# Tuning an antibody Fv against an integron gene cassette protein

The target was a bacterial integron gene cassette protein: MRAIILLAAILFSFAANGENELNWPFDQAENVAAITTKQVVEASFPILMVVHYEDDDSWAFTCGTTNKSEDLMIVGMSEIVSLDSTLYSIADLPPGWSAVRESVGSEWVRTKDE

The starting Fv, numbered sequentially along each chain, was: VH: QVQLQESGPGLVKPSETLSLTCTVSGFFDILYTRHWVRQAPGKGLEWLGVIEFFGKKTYNTPFTSRLTISVDTSKNQFSLKLSSVTAADTAVYYCARTGSRLGRHWGQGTLVTVSS VL: EIVLTQSPDFQSVTPKEKVTITCRASQSVGNNVHWYQQKPDQSPKLLIKHTSELASGIPSRFSGSGSGTDFTLTINSLEAEDAATYYCQQTLNGLGTFGQGTKLEIK

Modelled complex:
């Protein structure tokens, strides 16, 4: 318990001590809804697929391991991105595109959804 | 490339249930909404309904008592059942999908004739 | 219920002319109107999305305009291949309602 509190204080102090604020890289606001899966949120499965929808400018961030609709969840954009900061690198994915990767840290393969 | 293909009987007897399946060739179909649209010979497009990625179903008002749309994600398929058909249900039936309600990917369509 | 009414139902047109098709919604749909082209024995093809955005691969002679309840599809310099039936669609509130269609024939 004390180590957790100390770690949180260190992170807070580090952010407050003049490190450049992390800029939110997505065009959508942090509280806008995004689609994910229970496996990502509840079981820490890696985010391996991203879709940026052309129709409504929404995003999906999924594990790519489930094909069941009951496993889908809605969360806030910042909530899902906080689980995996490597998502910053996909924020420039245009509407109407999707991306997949083999593992966290590997390169995204981007595809236009035509 | 995403492709949609309707399949099912081309001839259905009056009072029976019309049943069609749309097979989607594509990855992660559960992330897209799935629609059924029909077109009677010589007539306009008629939207039947949608099943959304969370399983919510919305049917066009005239069909709420007769229409069921379902999904089988393990087979990358979604289905249409229309009960108590009459000759007025003779039409070309299309399946379509989109990330929203916008149908950019359509099947080729399949004619279903309701006749004795 | 939102009803889309297209005008005209049918039009016979000369190549290279400007053609205008209108779509009127019974209540405001914002910019949630889309236009489709359908040729005989083919699936509908998306032309215009969200009132005015040209879909991928669609020739620039097609354009859309409007807002709220009144929407227009315009074909500048009609080509013979544009003979087809055109539909507007609204997608407000998870629906997919179509207009009744406008058939264009070439004189």
């Amino acid at each position: 318990m004390r180590a957790i509190i100390l770690l949180a204080a260190i992170l807070f102090s580090f952010a407050a001590n003049g490190e450049n604020e992390l800029n939110w890289p997505f065009d959508q606001a942090e509280n806008v809804a995004a689609i994910t899966t229970k496996q990502v949120v509840e079981a820490s499965f890696p985010i391996l697929m991203v879709v940026h929808y052309e129709d409504d400018d929404s995003w999906a961030f999924t594990c790519g391991t489930t094909n069941k609709s009951e496993d889908l969840m809605i969360v806030g954009m910042s909530e899902i991105v906080s689980l995996d900061s490597t998502l910053y690198s996909i924020a420039d994915l245009p509407p109407g595109w999707s991306a997949v990767r083999e593992s966290v840290g590997s390169e995204w393969v981007r595809t236009k959804d035509e | 490339q995403v492709q949609l293909q309707e399949s099912g009987p081309g001839l259905v007897k009056p009072s029976e249930t019309l049943s069609l399946t749309c097979t989607v060739s594509g990855f992660f179909d559960i992330l897209y909404t799935r629609h059924w649209v029909r077109q009677a010979p010589g007539k306009g497009l008629e939207w039947l309904g949608v099943i959304e990625f969370f399983g919510k179903k919305t049917y066009n008002t005239p069909f709420t008592s007769r229409l069921t749309i379902s999904v089988d994600t393990s087979k990358n398929q979604f289905s249409l059942k229309l009960s108590s058909v009459t000759a007025a249900d003779t039409a070309v039936y299309y399946c379509a999908r989109t990330g929203s309600r916008l149908g950019r990917h359509w099947g080729q369509g399949t004619l279903v004739t309701v006749s004795s | 219920e939102i009803v889309l009414t297209q005008s005209p139902d049918f039009q016979s047109v000369t190549p290279k002319e400007k053609v205008t098709i209108t779509c009127r919604a019974s209540q405001s749909v914002g910019n949630n109107v889309h236009w489709y082209q359908q040729k005989p024995d083919q699936s509908p093809k998306l032309l215009i999305k969200h009132t005015s955005e040209l879909a991928s691969g669609i020739p620039s002679r097609f354009s859309g305009s409007g807002s709220g309840t009144d929407f227009t599809l315009t074909i500048n310099s009609l080509e013979a291949e544009d003979a087809a039936t055109y539909y507007c669609q609204q997608t407000l509130n998870g629906l997919g309602t179509f207009g009744q269609g406008t058939k264009l024939e070439i004189k």

All structures and outcomes here came from computational prediction, and none was measured in an assay.

## CDR-H1 and CDR-H3

Round 1 combined H:I30P/H:Y32R/L:A55R (H: and L: mark the binder's heavy and light chains, and target residues have no prefix). H:I30 had rested on N67 and L72, and H:Y32 on Y53, while L:A55 had no lasting contact. Predicted affinity afterward stood below that of the starting design, which remained the running best. The variant could not be placed reliably, and no single replacement could be blamed.

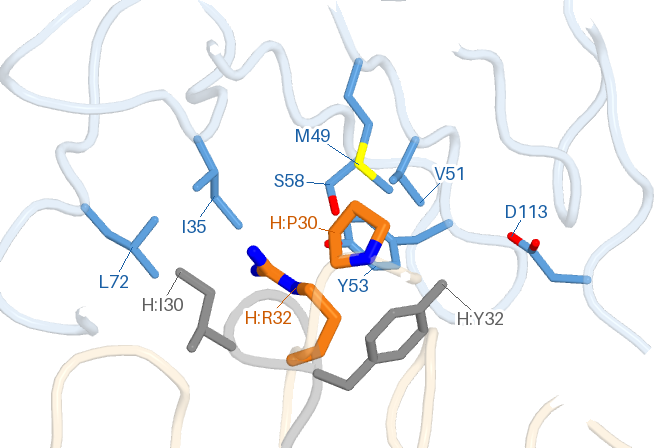
H:I30P/H:Y32R laid onto the earlier pose near target Y53 and L72, with old side chains gray, new ones orange and target residues blue. Here and below, any dashes link polar atoms that lie close in one sampled model; only those that persist from model to model count as bonds in the text.

Round 2 tried H:K56E/H:G99R/H:S100T. H:K56 had no regular partner, H:G99 grazed Y53 and D55, and H:S100 lay against D55, hydrogen-bonding to it through the backbone. With the running best as the baseline, the trio greatly raised predicted affinity and was carried forward.

H:R99 lay against V51, Y53 and D113, with a hydrogen bond to target S98 and a salt bridge to D113. H:T100 touched E54, and H:E56 found no partner. Elsewhere, H:L31 gained A60 and H:F53 a backbone hydrogen bond to S69, while H:F27 lost M49 and H:F28 lost M49 and G64. Arginine plausibly suited this spot, its stem covering apolar surface and its tip meeting an acid, but its contribution was not isolated.

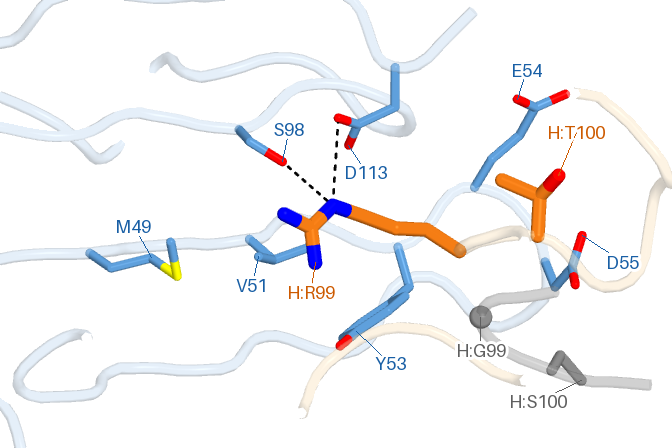
H:G99R/H:S100T near target V51, Y53, E54, D55, S98 and D113.

Round 3 introduced H:Y32R/H:R34Y/H:R104I. H:Y32 now only brushed D113, H:R34 had no stable contact, and H:R104 formed a salt bridge with E54 and leaned on E114. These replacements sharply weakened modelled binding and were dropped. No dependable pose emerged to show why.

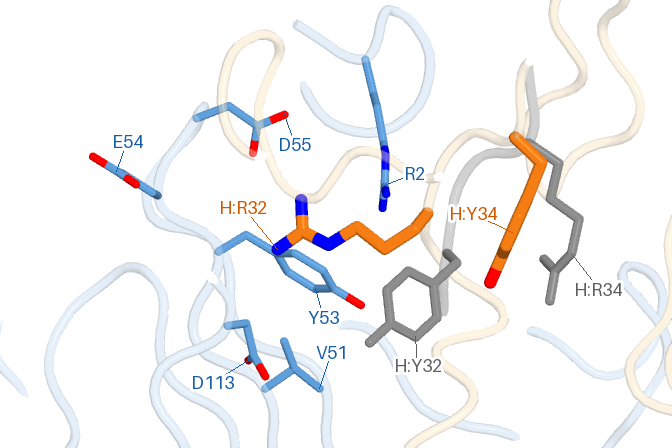
H:Y32R/H:R34Y near target Y53, E54, D55 and D113.

Round 4 made H:R104G alone, removing the side chain that met E54 and E114. Predicted affinity stood above that of the running best, so the glycine was kept. Its backbone hydrogen-bonded to the backbone of E114. The salt bridge was evidently dispensable, and a small, flexible residue may have let the loop settle against the target's C-terminus.

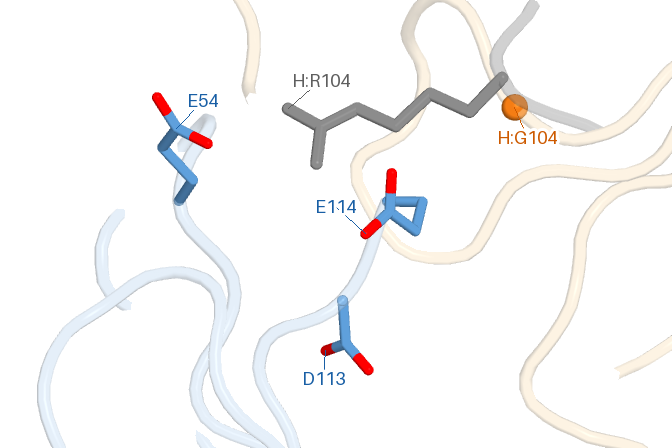
H:R104G beside target E54, D113 and E114.

## The apolar surface around I35, A60 and L72

Round 5 tested H:L31F. The leucine had touched A60 and made a backbone hydrogen bond to Y53. Relative to the running best, phenylalanine lowered computed affinity steeply and was rejected. There was no trustworthy pose, though one possibility is that the rigid ring was too bulky.

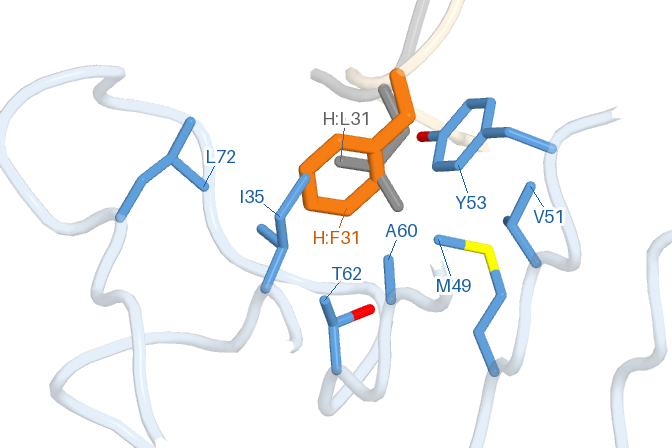
H:L31F among target I35, M49, Y53, A60, T62 and L72.

Round 6 used H:L31F/H:F54Y/H:R101K. H:L31 had those same partners, H:F54 covered I35, L72 and I74, and H:R101 had no persistent contact. The combination greatly weakened predicted binding and was discarded. Its placement was uncertain too. H:L31F could have accounted for the loss by itself, so little was learned about the other two.

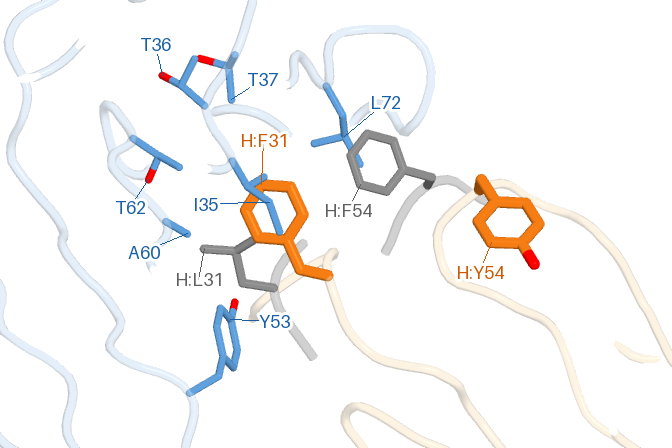
H:L31F/H:F54Y near target I35, Y53, A60, T62 and L72.

Round 7 applied H:F54N to the ring lying on I35, L72 and I74. Expected affinity ended far below that of the running best, and phenylalanine stayed. No reliable complex was obtained, but a short polar amide would presumably be poor cover for those aliphatic side chains.

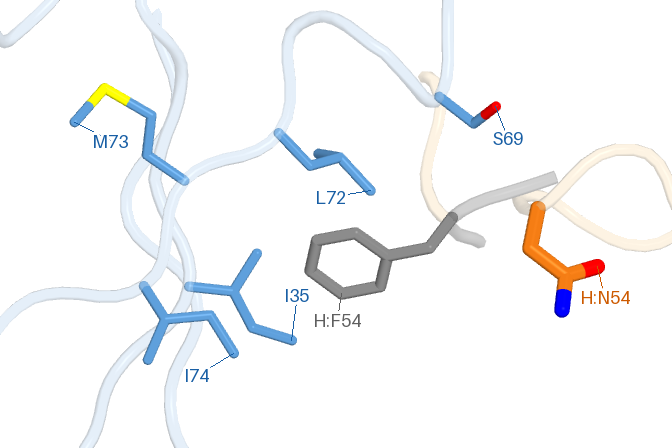
H:F54N beside target I35, L72 and I74.

Round 8 tried H:L31N, again at the residue touching A60 and Y53. Compared with the running best, it cut predicted affinity heavily and was not kept. The binding geometry was unresolved. Since asparagine is roughly leucine's size, the result suggested that apolar character mattered here as well as bulk.

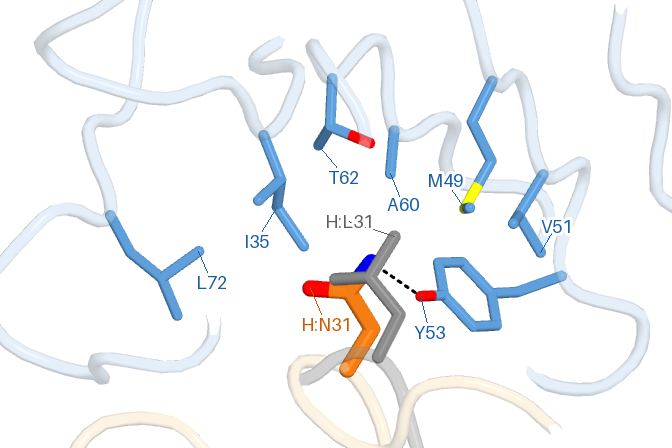
H:L31N among target I35, V51, Y53, A60 and L72.

## CDR-H1 and positions outside the contact surface

Round 9 made H:T98S at a CDR-H3 position with no consistent target contact. The replacement strengthened predicted binding and joined the running best. Serine made no steady contact either, but H:I30 gained T66 and K68 while H:L31 loosened from A60. Removing threonine's methyl group may have shifted the neighboring loops, so the effect was probably indirect.

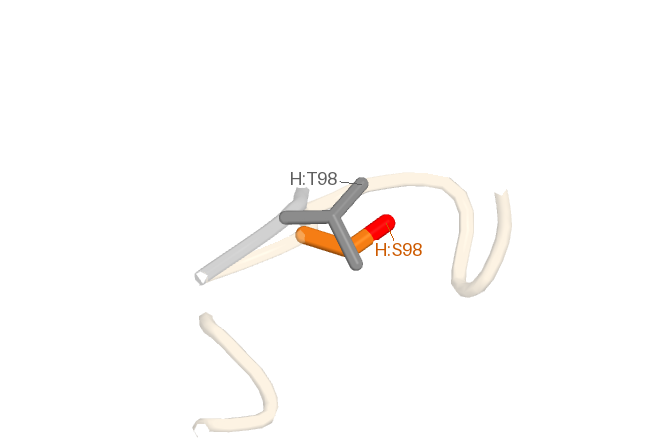
H:T98S, with no target residue close enough to be drawn.

Round 10 took H:Y32R on its own, where the tyrosine only skimmed D113. Modelled affinity stood far below that of the running best, and tyrosine was retained. The variant had no credible pose, and so faint a contact did not explain the loss. The ring may have supported the loop's shape in a way arginine could not.

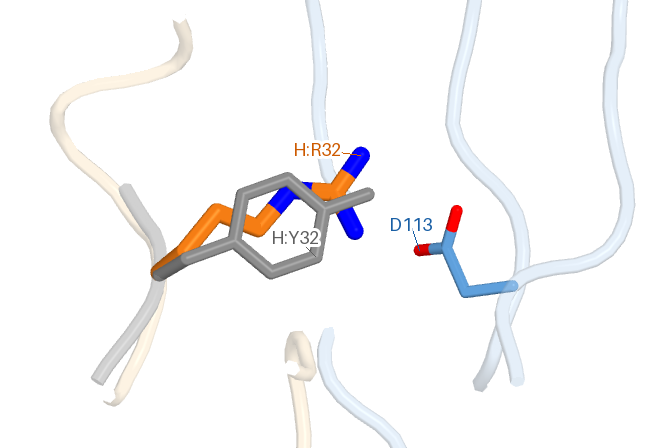
H:Y32R near target D113.

Round 11 placed L:G96W in CDR-L3, where glycine had no regular target partner. Against the running best, it lowered predicted affinity and was set aside. Tryptophan found no partner either, and H:I30 lost T66. Its bulk may have disturbed the heavy-chain loops indirectly.

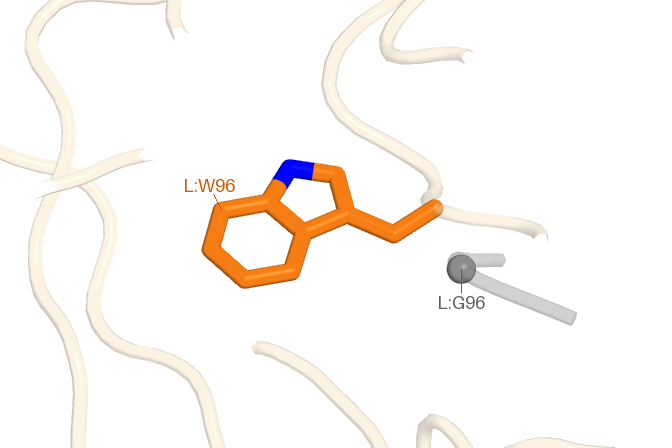
L:G96W, with no target residue near enough to appear.

Round 12 repeated H:L31F in the design carrying H:T98S, where leucine lightly touched I35, V51, Y53, A60, T62 and L72. The replacement severely weakened computed binding and was rejected. This time there was a pose: the ring pressed on I35, M49, A60, T62 and L72, and the backbone hydrogen-bonded to Y53. However, H:I30 lost T66 and K68, suggesting that the ring fitted only by displacing its neighbor. Fuller contact at one position did not make a better interface.

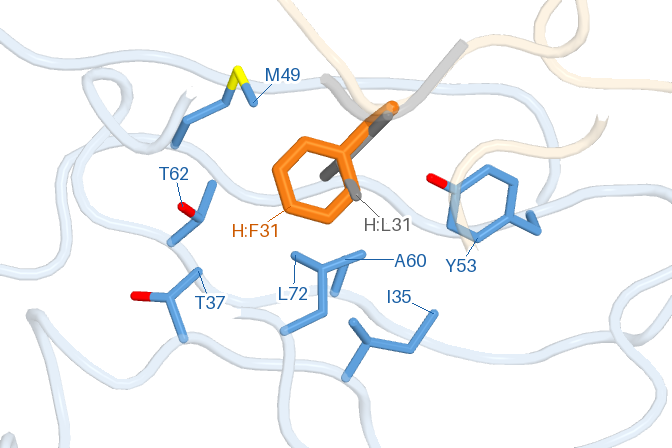
H:L31F among target I35, M49, Y53, A60, T62 and L72.

## CDR-H2 beside S69

Round 13 tested H:F53G. The phenylalanine had rested on I35 and Y53, with a backbone hydrogen bond to S69. Predicted affinity stood about level with that of the running best, which stayed unchanged. Glycine preserved the hydrogen bond, and H:L31 settled onto L72. Either the ring contributed little or the new packing made up for it.

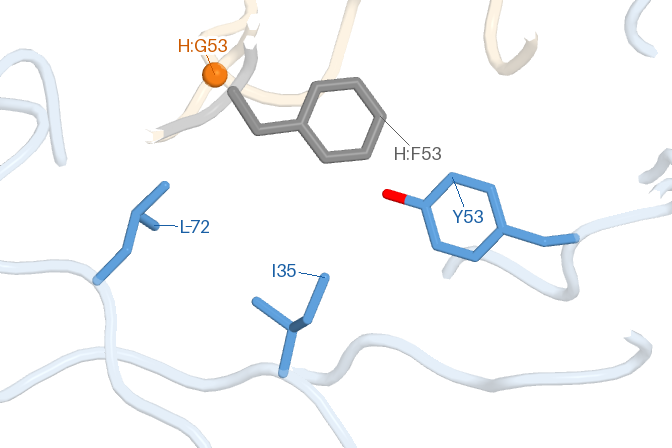
H:F53G near target I35, Y53 and L72.

Round 14 made H:G55S at another residue whose backbone hydrogen-bonded to S69. Taking the running best as the baseline, serine reduced expected affinity and was dropped. It merely grazed S69, and H:F53 lost its own bond to that residue. H:D29 also left M49, although H:F27 gained T65 and H:L31 gained A60. Glycine probably allowed a turn geometry that presented both backbone groups to S69.

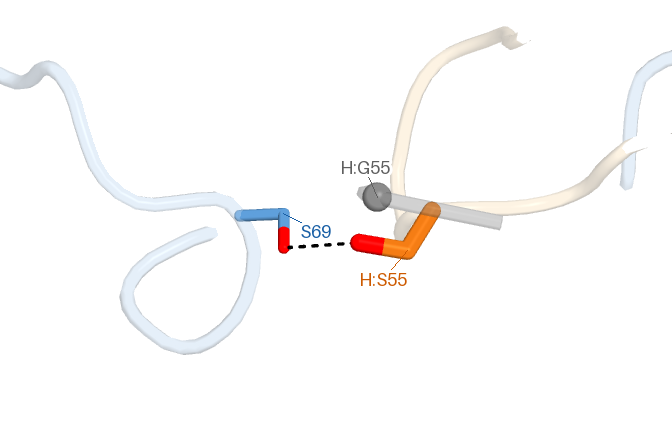
H:G55S beside target S69.

## Contacts with the target's termini and its G64 to K68 loop

Round 15 combined H:F28Q/H:R99L/L:S56W. H:F28 had leaned on N67, H:R99 had engaged V51, Y53, S98 and D113, and L:S56 had brushed K112. Together the replacements greatly weakened predicted binding, and none was kept.

H:Q28 only skimmed G64. H:L99 touched M49, V51 and D113 but lacked arginine's hydrogen bond and salt bridge. L:W56 lay against W97, K112 and E114, with a backbone hydrogen bond to E114. H:F27 and H:D29 gained contacts, while H:I30 lost K68 and L72 and H:F53 lost Y53. The missing polar bonds at H:99 were a plausible cause, but could not be separated from the other changes.

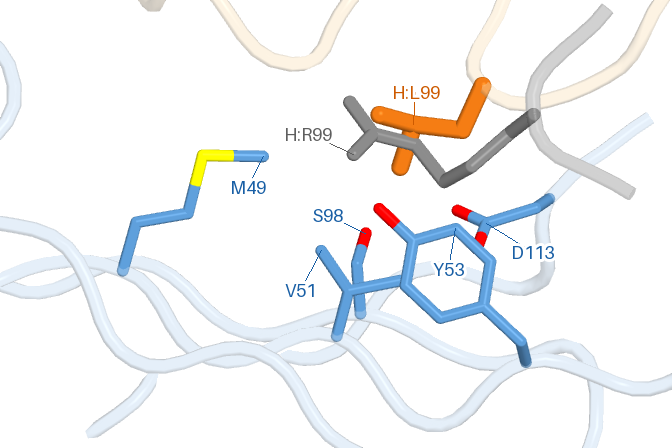
H:R99L among target M49, V51, Y53, S98 and D113.

Round 16 tried H:T33Q, where threonine just reached target R2. Computed affinity came out below that of the running best, so threonine stayed. Glutamine touched R2 just as faintly, while H:F28 lost N67 and H:F27 gained G64 and T65. The local contact offered no explanation, though CDR-H1 appeared to have shifted.

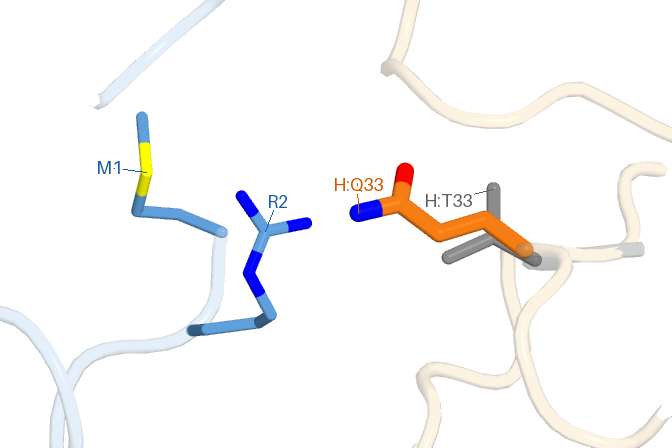
H:T33Q near target M1 and R2.

Round 17 introduced H:F27L/H:I30N/H:R101N. H:F27 had sat on M49, H:I30 had spanned T66, N67, K68 and L72, and H:R101 had grazed M1, R2 and D55. The set weakened modelled binding and was not adopted. H:L27 had no lasting contact and H:N30 kept only N67, while H:N101 rested against M1 and D55. Reduced apolar packing by CDR-H1 was a likely reason, although no replacement was tested alone.

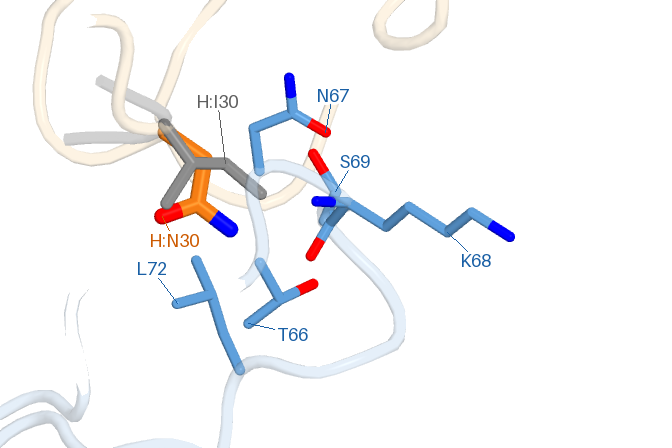
H:I30N beside target T66, N67, K68 and L72.

## The interface as a whole

The best design overall came from round 9 and carried H:K56E/H:T98S/H:G99R/H:S100T/H:R104G, with the light chain unchanged. It was predicted to bind far better than the start, with moderate confidence in the modelled interface.

Its sequence was: VH: QVQLQESGPGLVKPSETLSLTCTVSGFFDILYTRHWVRQAPGKGLEWLGVIEFFGEKTYNTPFTSRLTISVDTSKNQFSLKLSSVTAADTAVYYCARSRTRLGGHWGQGTLVTVSS VL: EIVLTQSPDFQSVTPKEKVTITCRASQSVGNNVHWYQQKPDQSPKLLIKHTSELASGIPSRFSGSGSGTDFTLTINSLEAEDAATYYCQQTLNGLGTFGQGTKLEIK

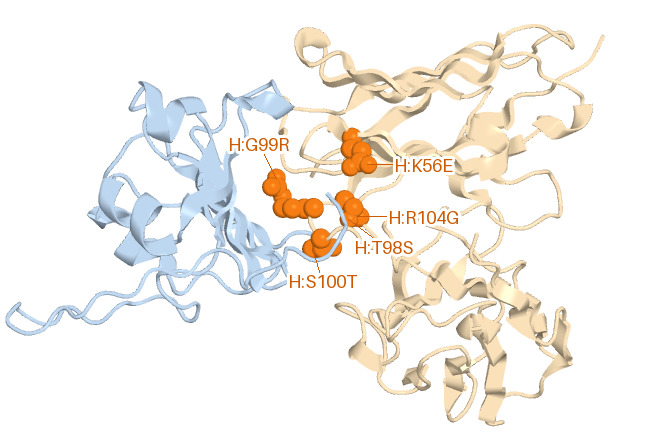
The whole final complex, with the target pale blue, the binder pale orange and side chains that differ from the start as orange spheres.

The predictions favored an interface carried mainly by the heavy chain. The clearest preferences were a medium-sized aliphatic residue at H:31, a hydrophobic ring at H:54 over L72 and I74, tyrosine over arginine at H:32, and glycine at H:55 for backbone bonding to S69. Arginine at H:99, reaching target S98 and D113, and isoleucine at H:30, along T66 to K68, also looked valuable, though that evidence came from combined replacements. Smaller residues were favored at H:98 and H:104, and the ring at H:53 was optional.

The predictions argued against asparagine at the apolar positions H:31 and H:54, and against enlarging H:L31, H:T33, H:G55 or L:G96, even where the larger side chain made new contacts.